# A nanobody against a Streptomyces response regulator

The target is a response regulator transcription factor from Streptomyces: MTAPARVGPSPSGGGPAVSLSPRQSEVLQHAANGLTIPETAHTMHLAVSTVHYHQQVILTALRARNMANAVLLACQAGVLDGRPRRHGDHAGFAAHVYRGEEPCEVCWVGERAYRAKRREARKVNAA

The starting nanobody, numbered sequentially along its chain: EVQLVESGGGLVQAGESLRLSCAASGSLTAILRMGWYRQPPGKQREGVAAIIISGKIEYAESVKGRFAISKANAKNTVYLQMNSLRPEDTAVYYCKVHDVRGPYWGQGTQVTVSS

Structure prediction before any mutation:
Amino acid sequence: MTAPARVGPSPSGGGPAVSLSPRQSEVLQHAANGLTIPETAHTMHLAVSTVHYHQQVILTALRARNMANAVLLACQAGVLDGRPRRHGDHAGFAAHVYRGEEPCEVCWVGERAYRAKRREARKVNAA
Amino acid sequence: EVQLVESGGGLVQAGESLRLSCAASGSLTAILRMGWYRQPPGKQREGVAAIIISGKIEYAESVKGRFAISKANAKNTVYLQMNSLRPEDTAVYYCKVHDVRGPYWGQGTQVTVSS
Repeated sequence: MTAPARVGPSPSGGGPAVSLSPRQSEVLQHAANGLTIPETAHTMHLAVSTVHYHQQVILTALRARNMANAVLLACQAGVLDGRPRRHGDHAGFAAHVYRGEEPCEVCWVGERAYRAKRREARKVNAA
Repeated sequence: EVQLVESGGGLVQAGESLRLSCAASGSLTAILRMGWYRQPPGKQREGVAAIIISGKIEYAESVKGRFAISKANAKNTVYLQMNSLRPEDTAVYYCKVHDVRGPYWGQGTQVTVSS
């Protein structure tokens, strides 16, 4: 059910609150963590079209222009986890380690790639 | 153009209960987060309880089990039931509603808990 702003003043007994489903809240959190639609779909075991649909619902509910804007609004309101959870790169791997938790597979892939780039850079510098 | 009005504060003895209300006047677009903050005498404002757009409810550790936040969607009203009040709960209590167009704060209502 939508916010009352689209048809003059809300009736005093009226407008139902906008809410997000648990899946929609999860899609929003993945976007905040930097996952693409295909990455989100893979992580959630959903079709890409289903993630796209959930993102459109989020955009409508928040009156956001795009998912970056939706993430900004949610972050400003304190709706997301208090610490951004990065995945798929060195920063995401380090965040897992800092929190004392097992890095997820995506973060391990990113960390292995990061370490490989560092090893390659050392070889070039040694020439 | 959006105004929040708190009510229900007052002076009570330790162990008693109060119920705060916060009613929004004007048009809100989409509420991301709504809840209560408090500012004890001489201290910084701190979060007390909130409901976020997913329906998740958050409490400060110091009030869990004693305070309950709820809302009446049809009235754009949020409530704070405060049970088993203690002198350290003495503060000005502020309603905050974070709509997509920005946050709104109430003017505050005083709660005083005497021994």

All structures and outcomes here are computed, so better and worse refer to predicted interfaces and never to measured affinities.

## CDR2 and the surface around target L20

The first mutant combines S27→N, I53→Y and S54→V, and it ranks worse than the starting design, which is kept. In that design, binder I53 lies against target V18, S19, L20 and V79, and its backbone hydrogen-bonds to that of L20. Binder S54 only grazes target L20 and S25, while binder S27 has no consistent partner. The mutant cannot be placed confidently on the target. Tyrosine may be too bulky beside the backbone bond, though the other changes could contribute.

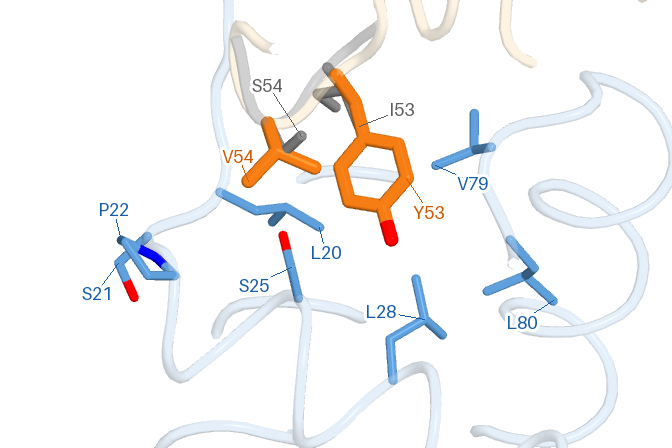
I53→Y and S54→V are overlaid on the earlier pose near target L20, S25 and V79, with old side chains gray, new ones orange and target residues blue. Dashes in these pictures mark polar contacts in a single prediction; the discussion ignores those that don't recur across predictions.

With A30→T and S54→W, the nanobody scores above the start and becomes the best design so far. Binder T30 keeps alanine's contact with target V18 and adds a hydrogen bond to the backbone of target A61. Binder W54 spreads over target L20, S21, S25, L28 and V79, a largely nonpolar patch that serine hardly reaches. The pose shifts, bringing binder R33 against target V79 and taking binder L32 off target L73. Both the new bond and the broader packing plausibly help, and both changes carry forward.

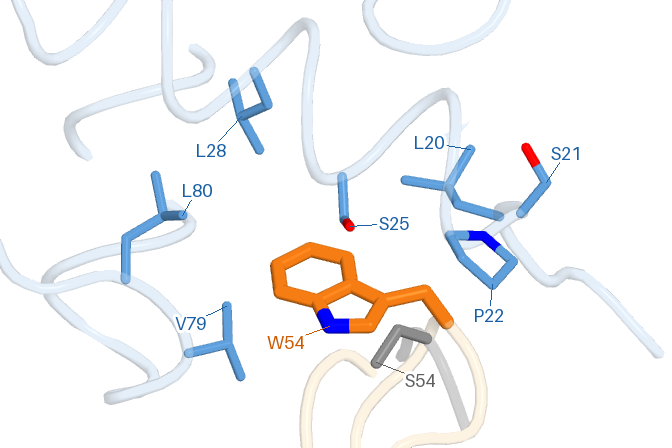
S54→W is shown among target L20, S21, S25, L28 and V79.

Combining T29→Y, T30→A and W54→S ranks far worse than the best design so far and yields no reliable pose. Two of these changes are reversions, so this mutant is simply the starting design with tyrosine at position 29. Since the start does have a defined pose, the comparison points to T29→Y. The large ring may not fit where binder T29 rests on target R63.

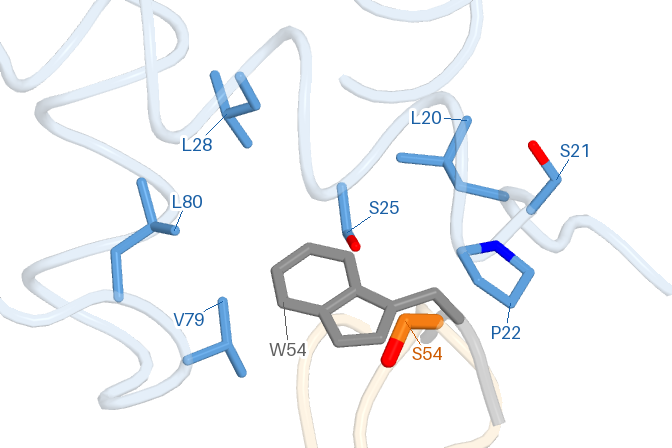
W54→S is laid onto the earlier pose beside target L20, S25 and V79.

The pair W54→S and I57→L is predicted to destabilize the complex and is dropped. Tryptophan's broad contact shrinks to a light touch on target L20 and S25. As the pose shifts, binder L32 regains target L73 and binder R33 leaves target V79. Binder position 57 makes no lasting contact with either side chain, so losing the ring is the likelier cause.

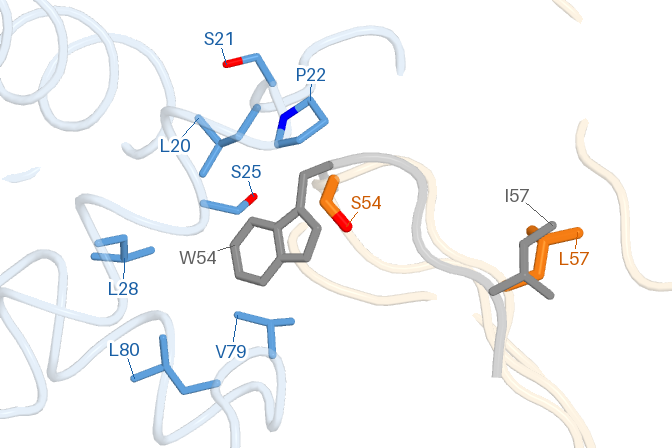
W54→S and I57→L are shown with target L20, S25, L28 and V79.

## CDR1 and the helical surface at target L62 and A77

A mutant carrying L32→A and R33→N scores far below the best design so far. Binder L32 normally sits against target L62 and A77, while binder R33 hydrogen-bonds to the backbone of target G78 and leans on V79. Both replacements are shorter and may fail to reach these partners, but the mutant has no dependable pose to confirm this.

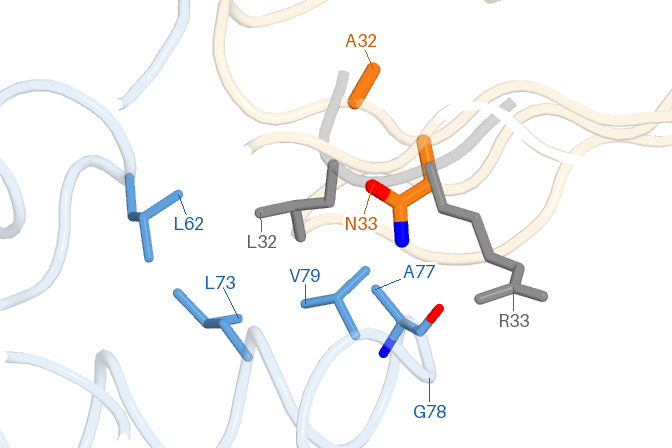
L32→A and R33→N are overlaid on the earlier pose near target L62, A77, G78 and V79.

Together, L28→Y, L32→P and H98→Y rank far worse, leaving the nanobody's placement uncertain. Before the changes, binder L28 has no steady partner, while binder L32 and H98 both touch target A77. Proline restricts the backbone and could reshape CDR1, and tyrosine could crowd the space that histidine occupies. These effects cannot be separated here.

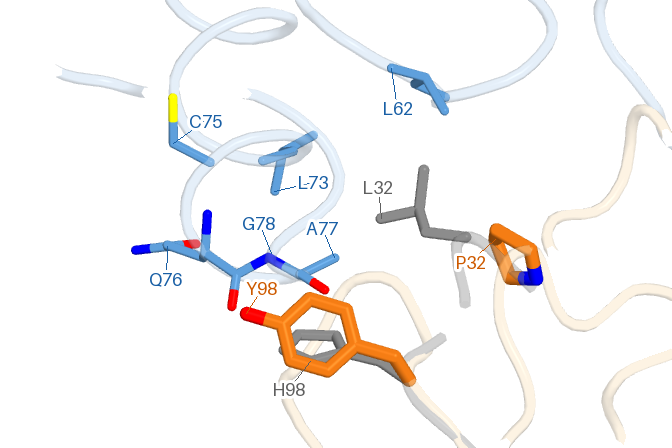
L32→P and H98→Y are laid onto the earlier pose by target L62, Q76 and A77.

The changes L32→R and I52→L are predicted to destabilize the complex greatly, and no convincing pose emerges. Arginine would bring a charge to the nonpolar side chains of target L62 and A77, which is usually costly. Leucine preserves the hydrophobic character of binder I52, but its different branching could also disturb the fit against target V79.

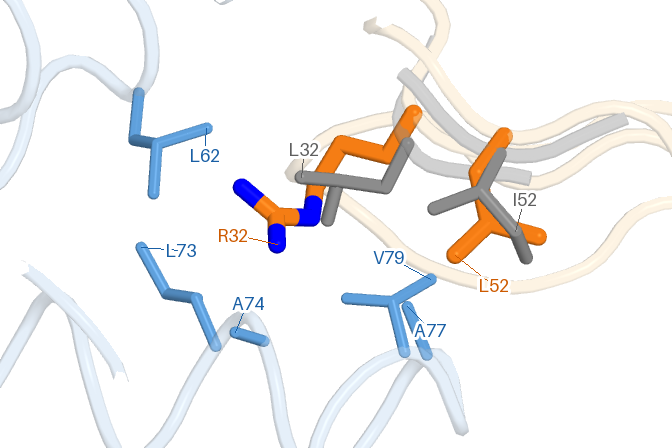
L32→R and I52→L are superimposed on the earlier pose with target L62, A77 and V79.

With T30→D, R33→E and I52→N, the design scores far below the best so far, and its position is unresolved. Binder T30 and R33 hydrogen-bond to the target backbone at A61 and G78. Carboxylates cannot donate hydrogen bonds, so they would be poor partners for backbone carbonyls there. Asparagine also puts a polar group where binder I52 meets target V79.

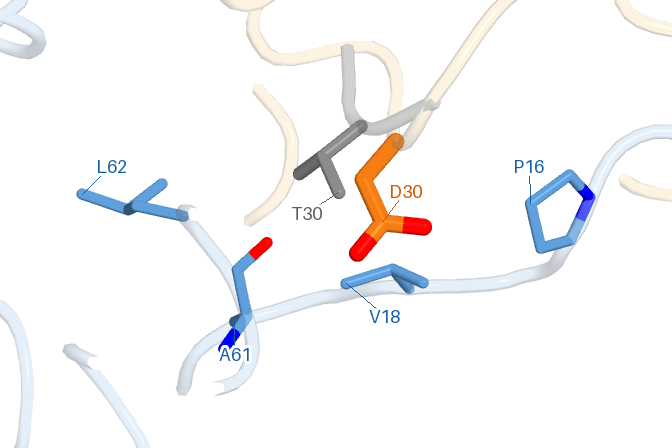
T30→D is placed on the earlier pose near target V18 and A61.

Next come L32→M, W54→Y and H98→N, which rank far worse and give no trustworthy pose. Methionine is still nonpolar and tyrosine still aromatic, but their shapes may not reproduce the packing on target L62 and around target L20, respectively. Asparagine may also give up histidine's contact with target A77.

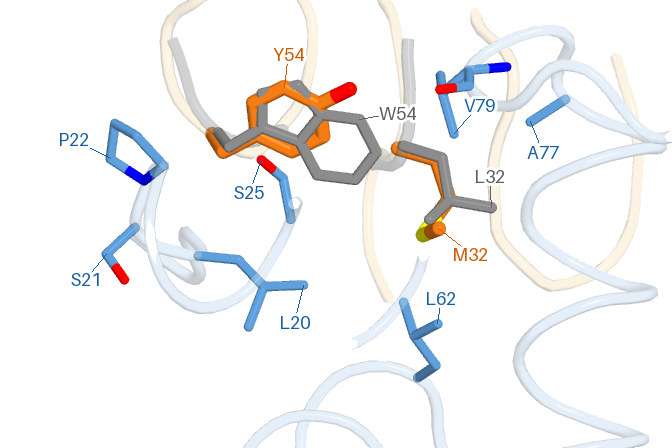
L32→M and W54→Y are overlaid on the earlier pose beside target L20, S25, L62 and A77.

Pairing T29→Y with L32→V scores far below the best design so far, with no secure placement. Valine may be too short to span target L62 and A77. However, the tyrosine facing target R63 is already suspect from its earlier appearance, so this mutant says little about valine alone.

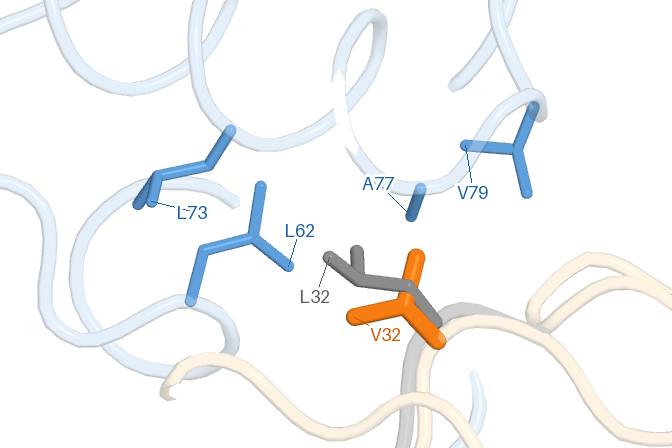
L32→V is shown with target L62, L73 and A77.

## The loops flanking the helical surface

The mutant with R33→K, G55→N and V100→T ranks far better and becomes the best design so far. Binder K33 retains arginine's bond to the target G78 backbone and its contact with V79. Binder T100 meets target L62 as valine does, and binder N55 brushes target S19, where glycine has no steady contact.

Other differences appear away from the changed residues. Binder L28 and I31 now rest on target P16, and binder T30 gains a hydrogen bond to the backbone of target G15, while binder W54 loses target S21 and L28. Closer engagement of the target's G15–P16 loop may explain the gain, but the contacts do not reveal which change brings it about. All three carry forward.

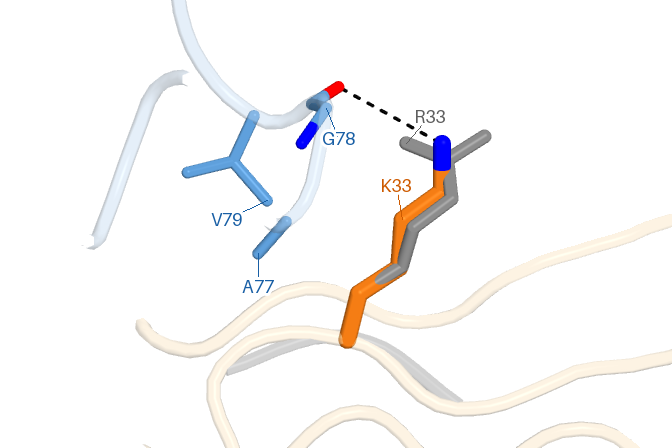
R33→K is shown next to target A77, G78 and V79.

On this background, T30→S, I31→Y and I52→F are predicted to destabilize the complex severely, and the pose is unreliable. Serine keeps the hydroxyl of binder T30 but lacks its methyl group, which may help it nestle among target G15, V18 and A61. The aromatic rings may be too large where the isoleucines meet target P16 and V79.

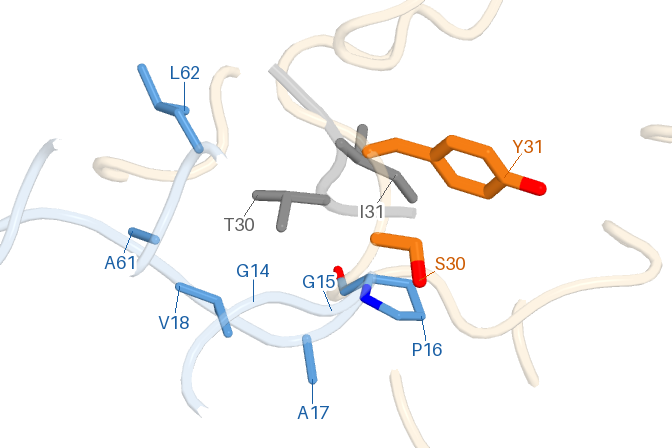
T30→S and I31→Y are laid onto the earlier pose near target G15, P16, V18 and A61.

Introducing W54→M and T100→L gives a design that scores far below the best so far and cannot be confidently positioned. A flexible methionine may cover target L20, S25 and V79 less well than tryptophan's flat ring. Leucine is larger than either valine or threonine and might crowd target L62.

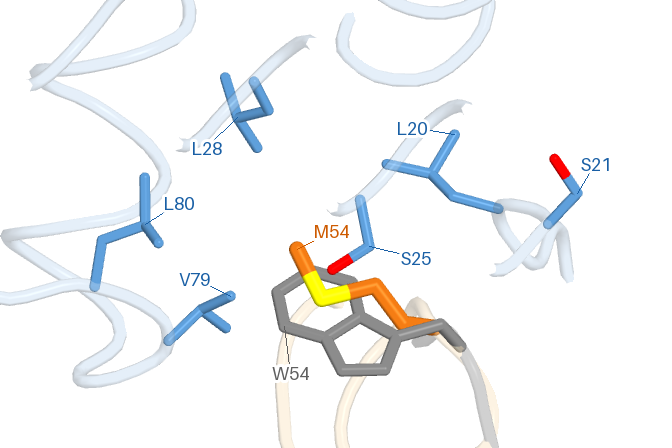
W54→M is shown among target L20, S25 and V79.

## Around the backbone contacts at target L20 and A61

The combination of K33→Y and I53→M ranks far worse, with no clear pose. Tyrosine is unlikely to copy lysine's flexible reach to the target G78 backbone. Methionine can still form backbone bonds, but it lacks the branching that may help binder I53 stay aligned with target L20.

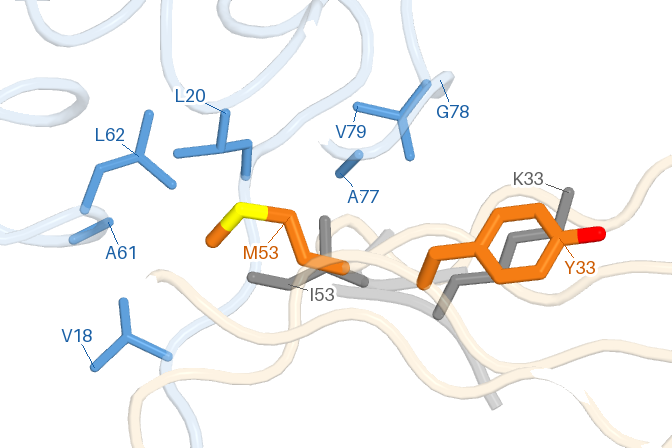
K33→Y and I53→M appear with target V18, L20, G78 and V79.

Two aspartates, T30→D and I53→D, are predicted to destabilize the complex sharply. The original residues combine close packing with hydrogen bonds to the target backbone, at G15 and A61 for the threonine and L20 for the isoleucine. Burying negative charges there is probably costly, although the mutant offers no credible pose to inspect.

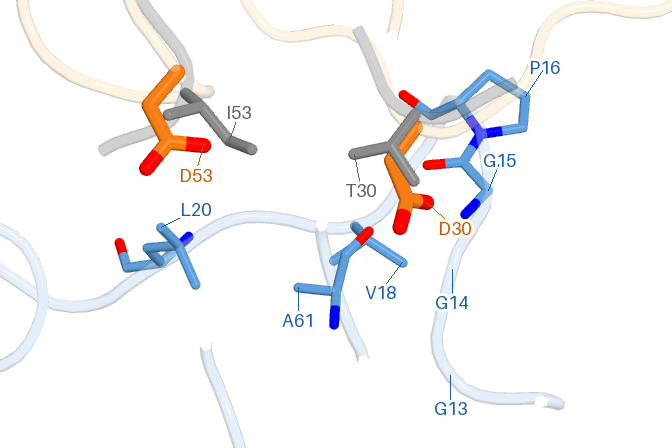
T30→D and I53→D are overlaid on the earlier pose by target G15, V18, L20 and A61.

The reversions W54→S and T100→V score below the best design so far. Binder V100 still contacts target L62, but binder S54 only skims target L20 and S25. The pose shifts and binder N73 reaches target A17, while CDR1 loses its packing on target P16 and its bond to G15. This agrees with the earlier preference for tryptophan, though threonine may also matter. Binder K33 and N55 are evidently not enough to maintain those loop contacts.

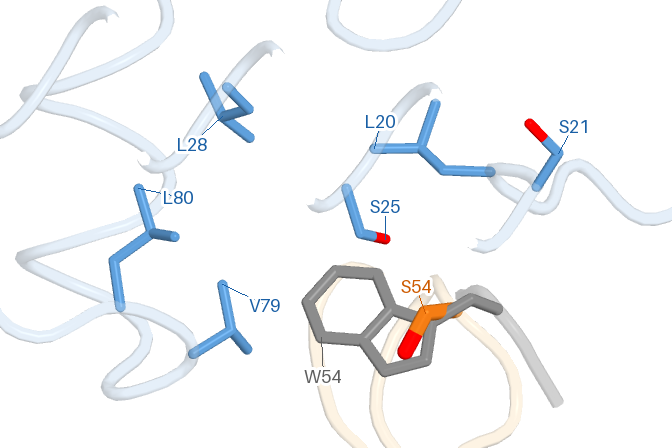
W54→S is shown facing target L20, S25 and V79.

A mutant with T30→S and I53→R ranks far worse and lacks a well-defined pose. Serine may loosen the packing near target V18, and arginine puts a long, charged side chain where isoleucine lies against target S19 and L20. Either could account for the result.

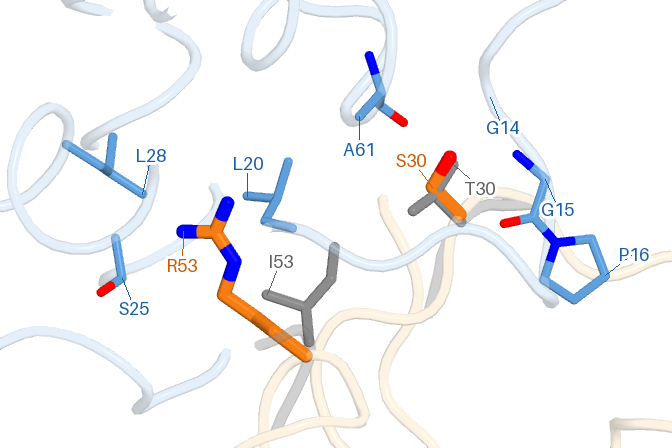
T30→S and I53→R are superimposed on the earlier pose near target G15, L20 and A61.

With T30→A, L32→E and H98→S, the nanobody scores far below the best design so far, and its placement is uncertain. Alanine removes threonine's hydroxyl beside target G15 and A61, glutamate brings charge to target L62, A74 and A77, and serine may fall short of target A77. None of these changes is kept.

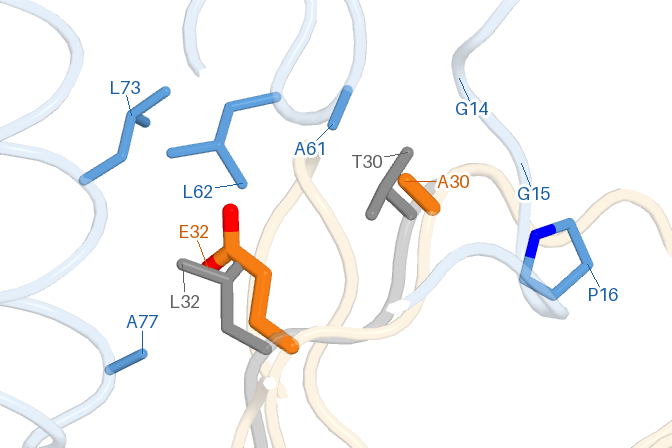
T30→A and L32→E are laid onto the earlier pose with target G15, A61, L62 and A77.

## The whole interface

The best design overall carries A30→T, R33→K, S54→W, G55→N and V100→T. It ranks far better than the start, and its predicted interface is moderately confident.

Its sequence is: EVQLVESGGGLVQAGESLRLSCAASGSLTTILKMGWYRQPPGKQREGVAAIIIWNKIEYAESVKGRFAISKANAKNTVYLQMNSLRPEDTAVYYCKVHDTRGPYWGQGTQVTVSS

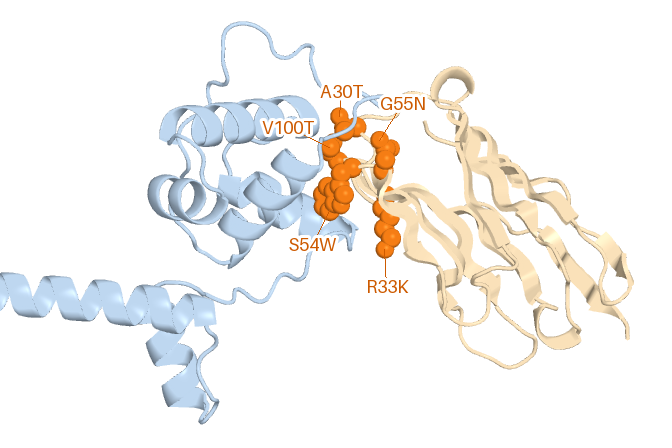
The final complex shows the target in pale blue and the binder in pale orange, with side chains that differ from the start as orange spheres.

The predictions favor a binder that combines nonpolar packing with hydrogen bonds to the target's backbone. In CDR1, that means a small hydroxyl-bearing T30 by target G15 and A61, a hydrophobic L32 on target L62, A74 and A77, and a long donor, lysine or arginine, at position 33 for target G78. Binder L28 and I31 cover target P16, and a compact T29 meets target R63.

In CDR2, they favor a branched I52 on target V79, I53 paired with the backbone of target L20, and the broad ring of W54 over target L20, S25 and V79. CDR3 contributes H98 on target A77 and a small, branched residue at position 100 on target L62.

The predictions argue against tyrosine at binder position 29, serine at 54, charges at 30, 32 or 53, and extra bulk at 31, 52, 53 or 100. Most of these warnings come from combined changes, so they suggest where to be cautious without establishing the cost of each substitution.